# Designing a minibinder against a Leptotrichia gp53-like protein

The target is a Leptotrichia protein annotated as containing a putative tail fiber gp53-like C-terminal domain. The sequence used may represent a single domain.

Target sequence: MGNNYVELPSGLIIQWGENYFEGLSDVPGSTLIKNINFPKIFKQRCINVQISGNYNYSDESLEVILNSSSLTKNSFTLQVMRQRGGGGDKGGFFWQAIGF

The site lies mostly on beta strands, where aliphatic and aromatic side chains sit among polar ones, and extends into loops. The binder is a helical protein of 68 residues.

Starting binder: MVEELEKVVKETDDMHIIMEALAKTLEKLGSEKEIGEFLMELAEKGRGNIRHRNFFRFLKITALALLS

This is the structural model for those sequences.
Amino acid sequence: MGNNYVELPSGLIIQWGENYFEGLSDVPGSTLIKNINFPKIFKQRCINVQISGNYNYSDESLEVILNSSSLTKNSFTLQVMRQRGGGGDKGGFFWQAIGF
Amino acid sequence: MVEELEKVVKETDDMHIIMEALAKTLEKLGSEKEIGEFLMELAEKGRGNIRHRNFFRFLKITALALLS
């Protein structure tokens, strides 16, 4: 499916996607930074992003952090952190965003 | 229309299917108020749903933005 957004009559735009990471170290406290580009550039700003889906939450050894100060018109930044050793180095996640 | 989308959310874990169904529904609603009310009602039906908790939170935040 090529379109992962809808523009509402008010000018609000809702977007969504599925993204992946790999190579997260097995050492507790290790982090991986992933920048995610929106399918469509918001005209003014991104208001909020929520991470949904659960690839990266199926093992309690991972923490996913969304920093709202990293929201731009075209991207957001996700930090994945290893809380405990023994998990896999890969994960996926779904996200939804709203802005205008 | 809420009940139909709630059924889709309950029947699948594929968020692409869920979001595509949501998008099609939202395009049919003619006003920001109708959209906000729809999202709020759908979010209420998902209260306590651990499986899709963050999706329902997204719906509620969006609804609050539209209705305020």

All structures and binding outcomes here are computer predictions, not measurements. Each variant is built from, and compared with, the template, meaning the best design so far.

## The contact helices and the connecting loop

Binder Met19, on helix 2, rests against target Trp16 and Gln96, while binder Leu66, on helix 4, meets target Leu12. Is serine in place of Met19, with tryptophan in place of Leu66, a change to keep, cut or shrug at?

Cut it: predicted binding worsens, and the variant has no reliable placement on the target. Serine may leave a gap, or tryptophan may crowd its neighbors, but their effects cannot be separated.

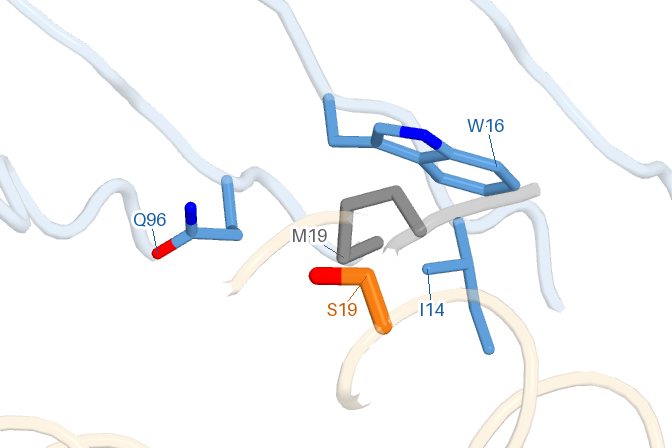
Serine in place of binder Met19, with the old side chain gray, the new one orange, and target Ile14, Trp16 and Gln96 blue. Only one of the repeated predictions is pictured each time, with dashes for its possible hydrogen bonds; the text goes by what most predictions agree on, which may be fewer bonds.

Binder Phe55, on helix 4, only grazes target Ser52 and Gln96. What happens to affinity with leucine in its place?

Predicted affinity holds steady, and the template stays. Leucine brushes the same residues, suggesting that an aromatic ring is not essential here.

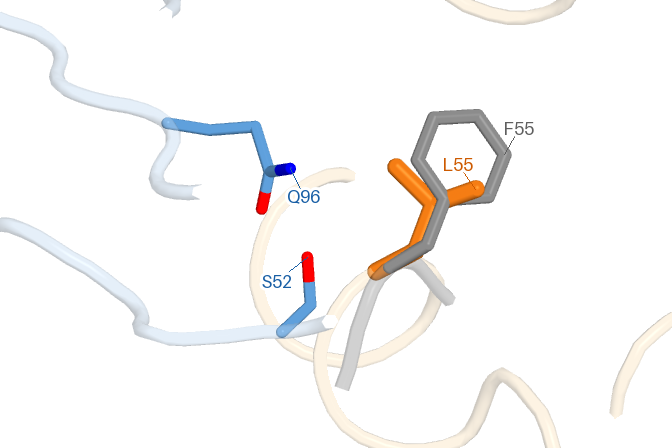
Leucine in place of binder Phe55, with target Ser52 and Gln96.

Binder Ala23, on helix 2, sits against target Val6 and Trp16, and binder Leu29, in the following loop, skims target Pro9. Can valine in place of Ala23, plus isoleucine in place of Leu29, out-bind the template?

No, the prediction is a tie, and neither swap is kept. Val23 holds only target Trp16, Ile29 makes no lasting contact, and binder Asn54 gains packing against target Ile51. These small changes may balance out.

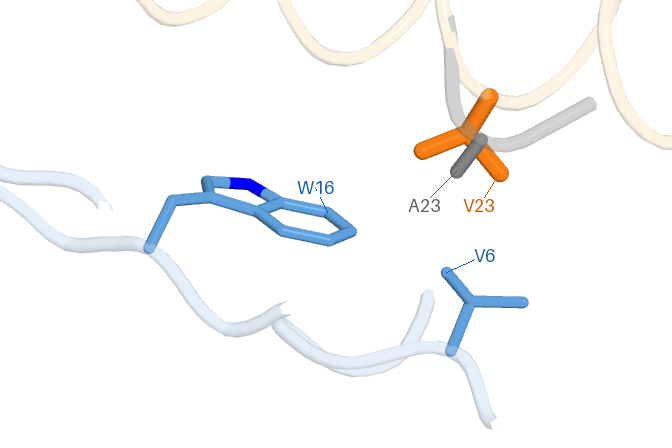
Valine in place of binder Ala23, with target Val6 and Trp16.

Binder His16, on helix 2, hydrogen-bonds to target Glu18 and lies against it and target Phe94. Does leucine in place of His16, with glutamine in place of the lightly touching Phe55, outperform the template?

No, it is predicted to bind far worse and is discarded. No dependable complex emerges. Leucine cannot reproduce histidine's side-chain hydrogen bond, and glutamine makes a nonpolar position polar, so either could be responsible.

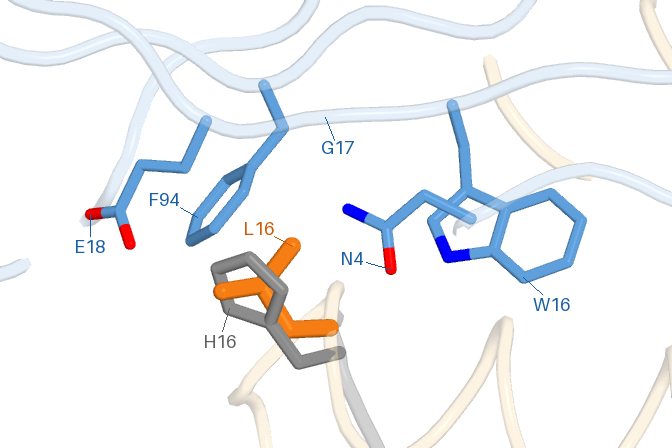
Leucine in place of binder His16, with target Trp16, Glu18 and Phe94.

Binder Glu32, at the start of helix 3, leans on target Ser10. What is your call on proline in place of Glu32: keep, cut or indifferent?

Indifferent: computed binding is flat, so glutamate stays. Proline still meets target Ser10. Helices often tolerate proline in their first turn, and this contact appears not to need a charge.

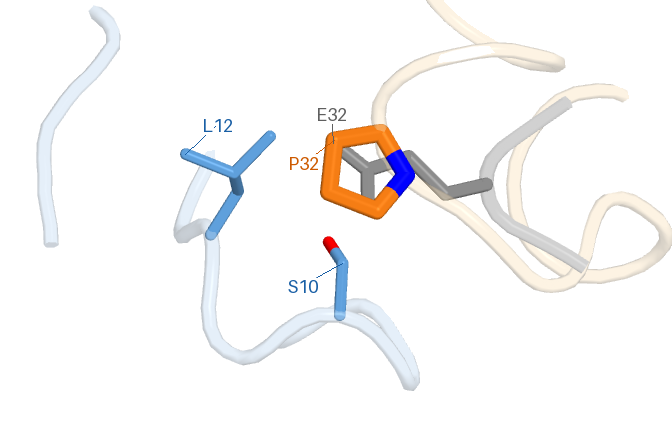
Proline in place of binder Glu32, with target Ser10 and Leu12.

## Around target Phe94 and Gln96

On binder helix 2, Met15 contacts target Phe94, and Met19 contacts target Trp16 and Gln96. How does affinity respond to isoleucine in place of both Met15 and Met19?

Predicted affinity falls, so both methionines remain. Ile15 shifts to target Ser52 and Gln96, while Ile19 retains the old partners. Binder Phe58 gains target Val49, but binder Ala23 loses target Trp16, and binder Asn54 loses target Ser52 and its hydrogen bond to the target Ile51 backbone. The stiffer, branched side chains may alter how the helices sit.

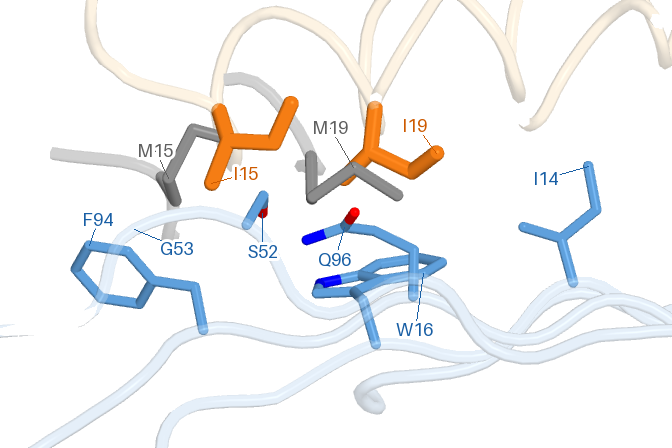
Isoleucine in place of binder Met15 and Met19, with target Trp16, Ser52, Phe94 and Gln96.

Binder Phe55 has only glancing contact with target Ser52 and Gln96. Can a variant with glutamine in place of Phe55, and nothing else, out-bind the template?

No, it falls far short in the prediction, with no trustworthy bound arrangement, and is dropped. Target contacts hardly explain this; phenylalanine may instead support the binder's own fold. This swap alone could account for the earlier paired loss, leaving the effect of leucine at position 16 unknown.

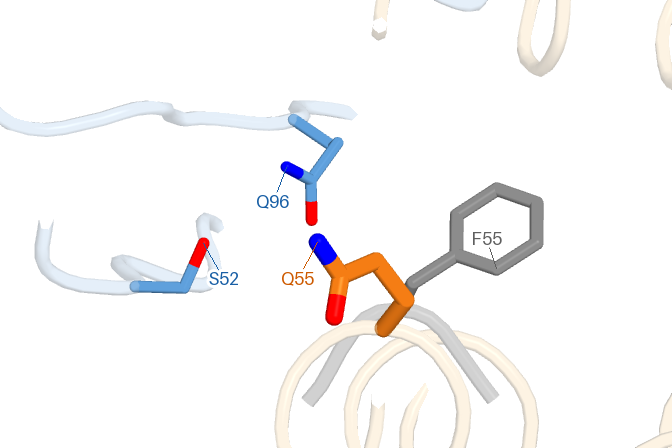
Glutamine in place of binder Phe55, with target Ser52 and Gln96.

Binder Met15 reaches to target Phe94. Does valine in place of Met15 outperform the template?

No, modelled binding is alike, and the template stands. Valine touches target Trp16, Phe94 and Gln96, while binder His16 loses target Phe94 and binder Ala23 loses target Trp16. Gains may offset losses, and branching at position 15 seems tolerable in itself.

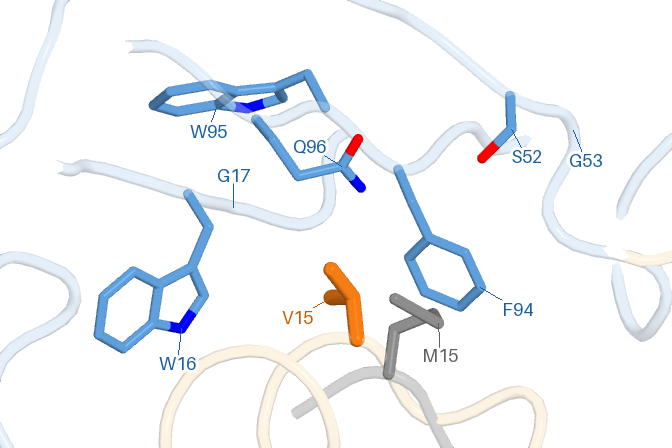
Valine in place of binder Met15, with target Trp16, Phe94 and Gln96.

Binder Met19 lies against target Trp16 and Gln96. Would you keep tyrosine in place of Met19, cut it or call it even?

Cut it, because binding is expected to weaken. Tyrosine keeps both partners and adds target Phe94. Binder Asn54 gains a hydrogen bond from its backbone to target Gln50, but binder Ala23 loses target Trp16. Despite the added contacts, a rigid ring probably fits less comfortably than flexible methionine.

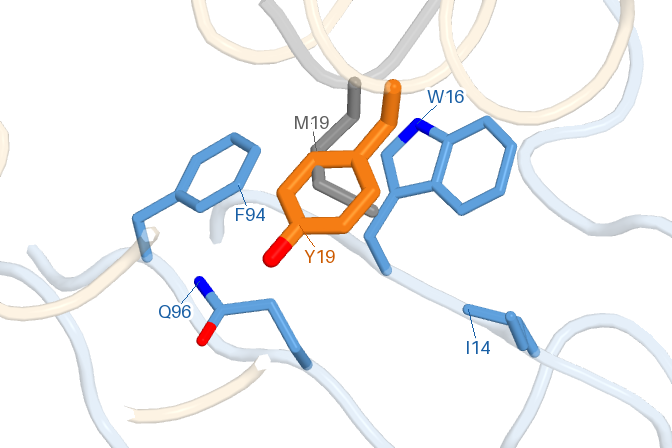
Tyrosine in place of binder Met19, with target Ile14, Trp16, Phe94 and Gln96.

## Helix 4 against the strands

Binder Phe58 nestles among target Ile14, Gln50, Gln96, Ala97 and Ile98. What happens to affinity with asparagine in place of Phe58?

Computed affinity drops, and phenylalanine stays. Asparagine hydrogen-bonds to target Asn48 and the Gln96 backbone, but retains packing only with target Gln50 and Ile98. Elsewhere, binder Met15 and His16 gain contacts, while binder Ala23, Glu27 and Asn54 lose some. The new hydrogen bonds apparently cannot replace a large ring covering nonpolar surface.

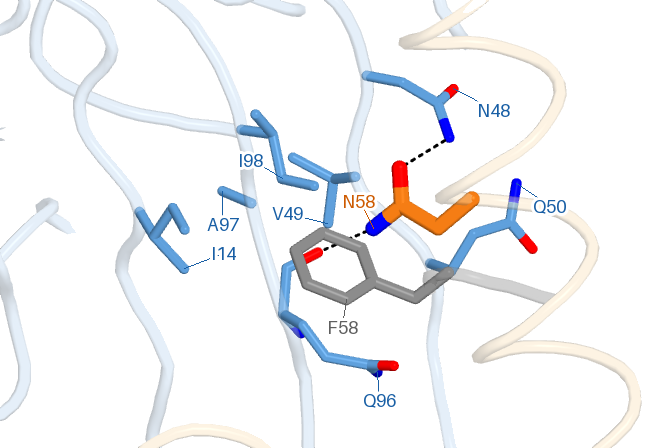
Asparagine in place of binder Phe58, with target Ile14, Asn48, Gln50, Gln96 and Ile98.

Binder Phe55 sits just within reach of target Ser52 and Gln96. Can aspartate in place of Phe55 beat the template?

No, predicted binding falls short, so the swap is rejected. The binder's placement becomes uncertain. With leucine tolerated and both glutamine and aspartate disfavored, this position seems to need a hydrophobic side chain.

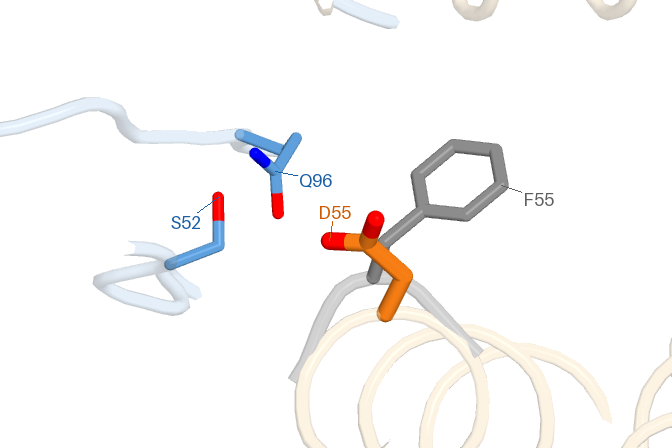
Aspartate in place of binder Phe55, with target Ser52 and Gln96.

## The stretch from target Val6 to Leu12

On binder helix 2, Ala23 meets target Val6 and Trp16, and Glu27 also meets target Val6. Does valine in place of Ala23, with threonine in place of Glu27, outperform the template?

No, they are predicted to perform alike, and neither swap carries forward. Valine keeps both contacts, while threonine has no consistent partner. The contact made by Glu27 appears dispensable, at least alongside Val23.

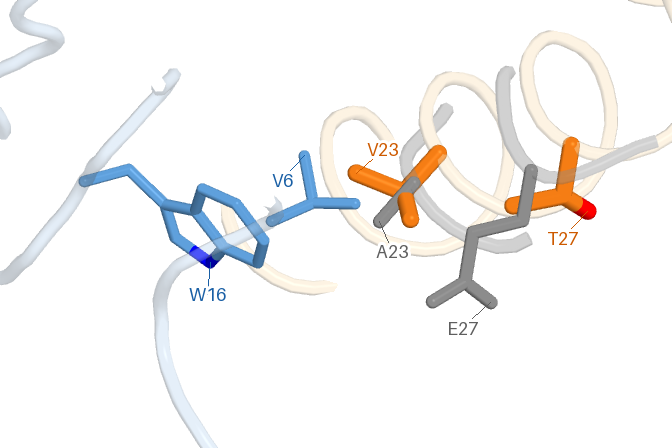
Valine in place of binder Ala23 and threonine in place of Glu27, with target Val6 and Trp16.

Binder Leu29 brushes target Pro9, and binder Leu66 rests on target Leu12. What is your call on valine in place of Leu29 with phenylalanine in place of Leu66?

Cut the pair: modelled binding worsens. Val29 has no persistent target contact, and Phe66 still meets target Leu12, so contacts reveal little. Both variants with an aromatic residue at position 66 lose ground, hinting at crowding, but each includes another swap.

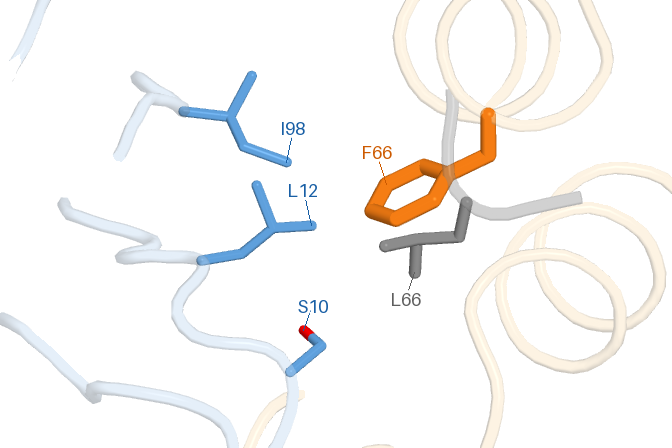
Phenylalanine in place of binder Leu66, with target Ser10, Leu12 and Ile98.

Binder Leu26, on helix 2, presses against target Leu8, and binder Glu32 touches target Ser10. Where does affinity go with lysine in place of Leu26 and alanine in place of Glu32?

Predicted affinity falls steeply, and the variant, lacking a credible bound position, is set aside. Since position 32 tolerates proline, the likelier cause is lysine's charge against a hydrophobic surface, though that swap is not tested alone.

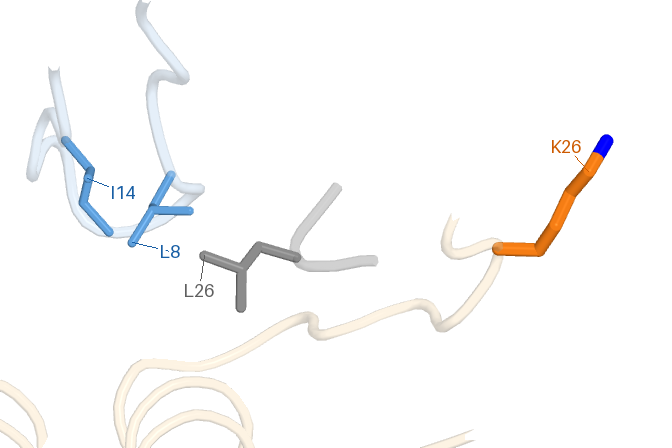
Lysine in place of binder Leu26, overlaid on the template's pose, with target Leu8 and Ile14.

Binder Glu27 contacts target Val6, and binder Gly30, in the loop, just reaches target Pro9. Can glutamine in place of Glu27, with proline in place of Gly30, out-bind the template?

Yes, it is predicted to, and this variant becomes the template. Gln27 keeps target Val6, Pro30 grazes target Ser10, and binder Asn54 gains packing against target Ile51. Removing a charge beside valine may help, as may stiffening the loop, but neither swap can take sole credit.

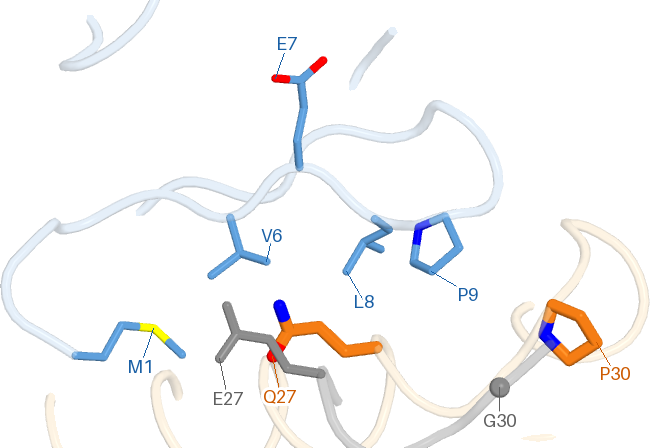
Glutamine in place of binder Glu27 and proline in place of Gly30, with target Val6, Glu7, Leu8 and Pro9.

Binder Ser31, in the same loop, lightly touches target Ser10. Does threonine in place of Ser31 outperform the new template?

Yes, predicted binding improves, and the swap is kept. Threonine touches target Ser10 just as lightly, so contacts do not explain the gain. Its extra methyl group may help settle the loop.

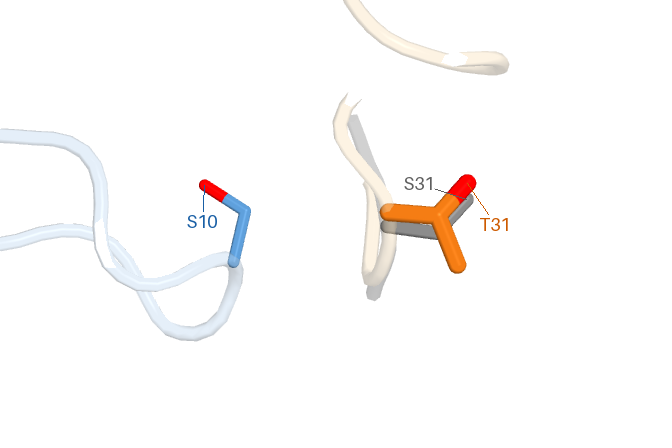
Threonine in place of binder Ser31, with target Ser10.

## The whole interface

The best design carries glutamine in place of Glu27, proline in place of Gly30 and threonine in place of Ser31. It is predicted to bind far better than the starting design, with a confidently modelled interface.

Final binder: MVEELEKVVKETDDMHIIMEALAKTLQKLPTEKEIGEFLMELAEKGRGNIRHRNFFRFLKITALALLS

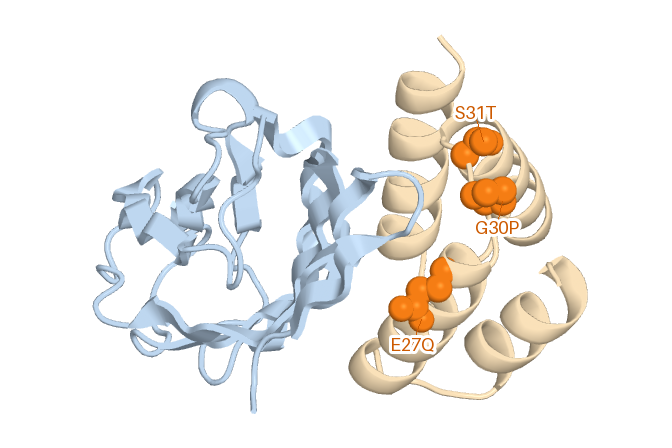
The final complex, with the target pale blue, the binder pale orange, and side chains that differ from the start as orange spheres.

The predictions favor two largely hydrophobic helix faces laid across the target's strands. On binder helix 2, they favor flexible Met19 against target Ile14, Trp16, Phe94 and Gln96, and probably nonpolar Leu26 against target Leu8. Positions 15 and 23 accept valine. On helix 4, they favor aromatic Phe58 beside target Gln50, Ala97 and Ile98, and a hydrophobic residue at position 55 despite its slight contact.

Modelled hydrogen bonds accompany this packing, including binder His16 to target Glu18, binder Asn54 to the target Ile51 backbone, and binder Thr62 to target Asn48, though their individual value is untested. At the edge, the favored combination is neutral Gln27 with Pro30 and Thr31 in the loop.

The predictions argue against tyrosine at binder position 19, polar or charged residues at 55, and a small polar residue at 58. On the weaker evidence of paired swaps, they also discourage serine or isoleucine at 19, a charge at 26 and aromatic bulk at 66.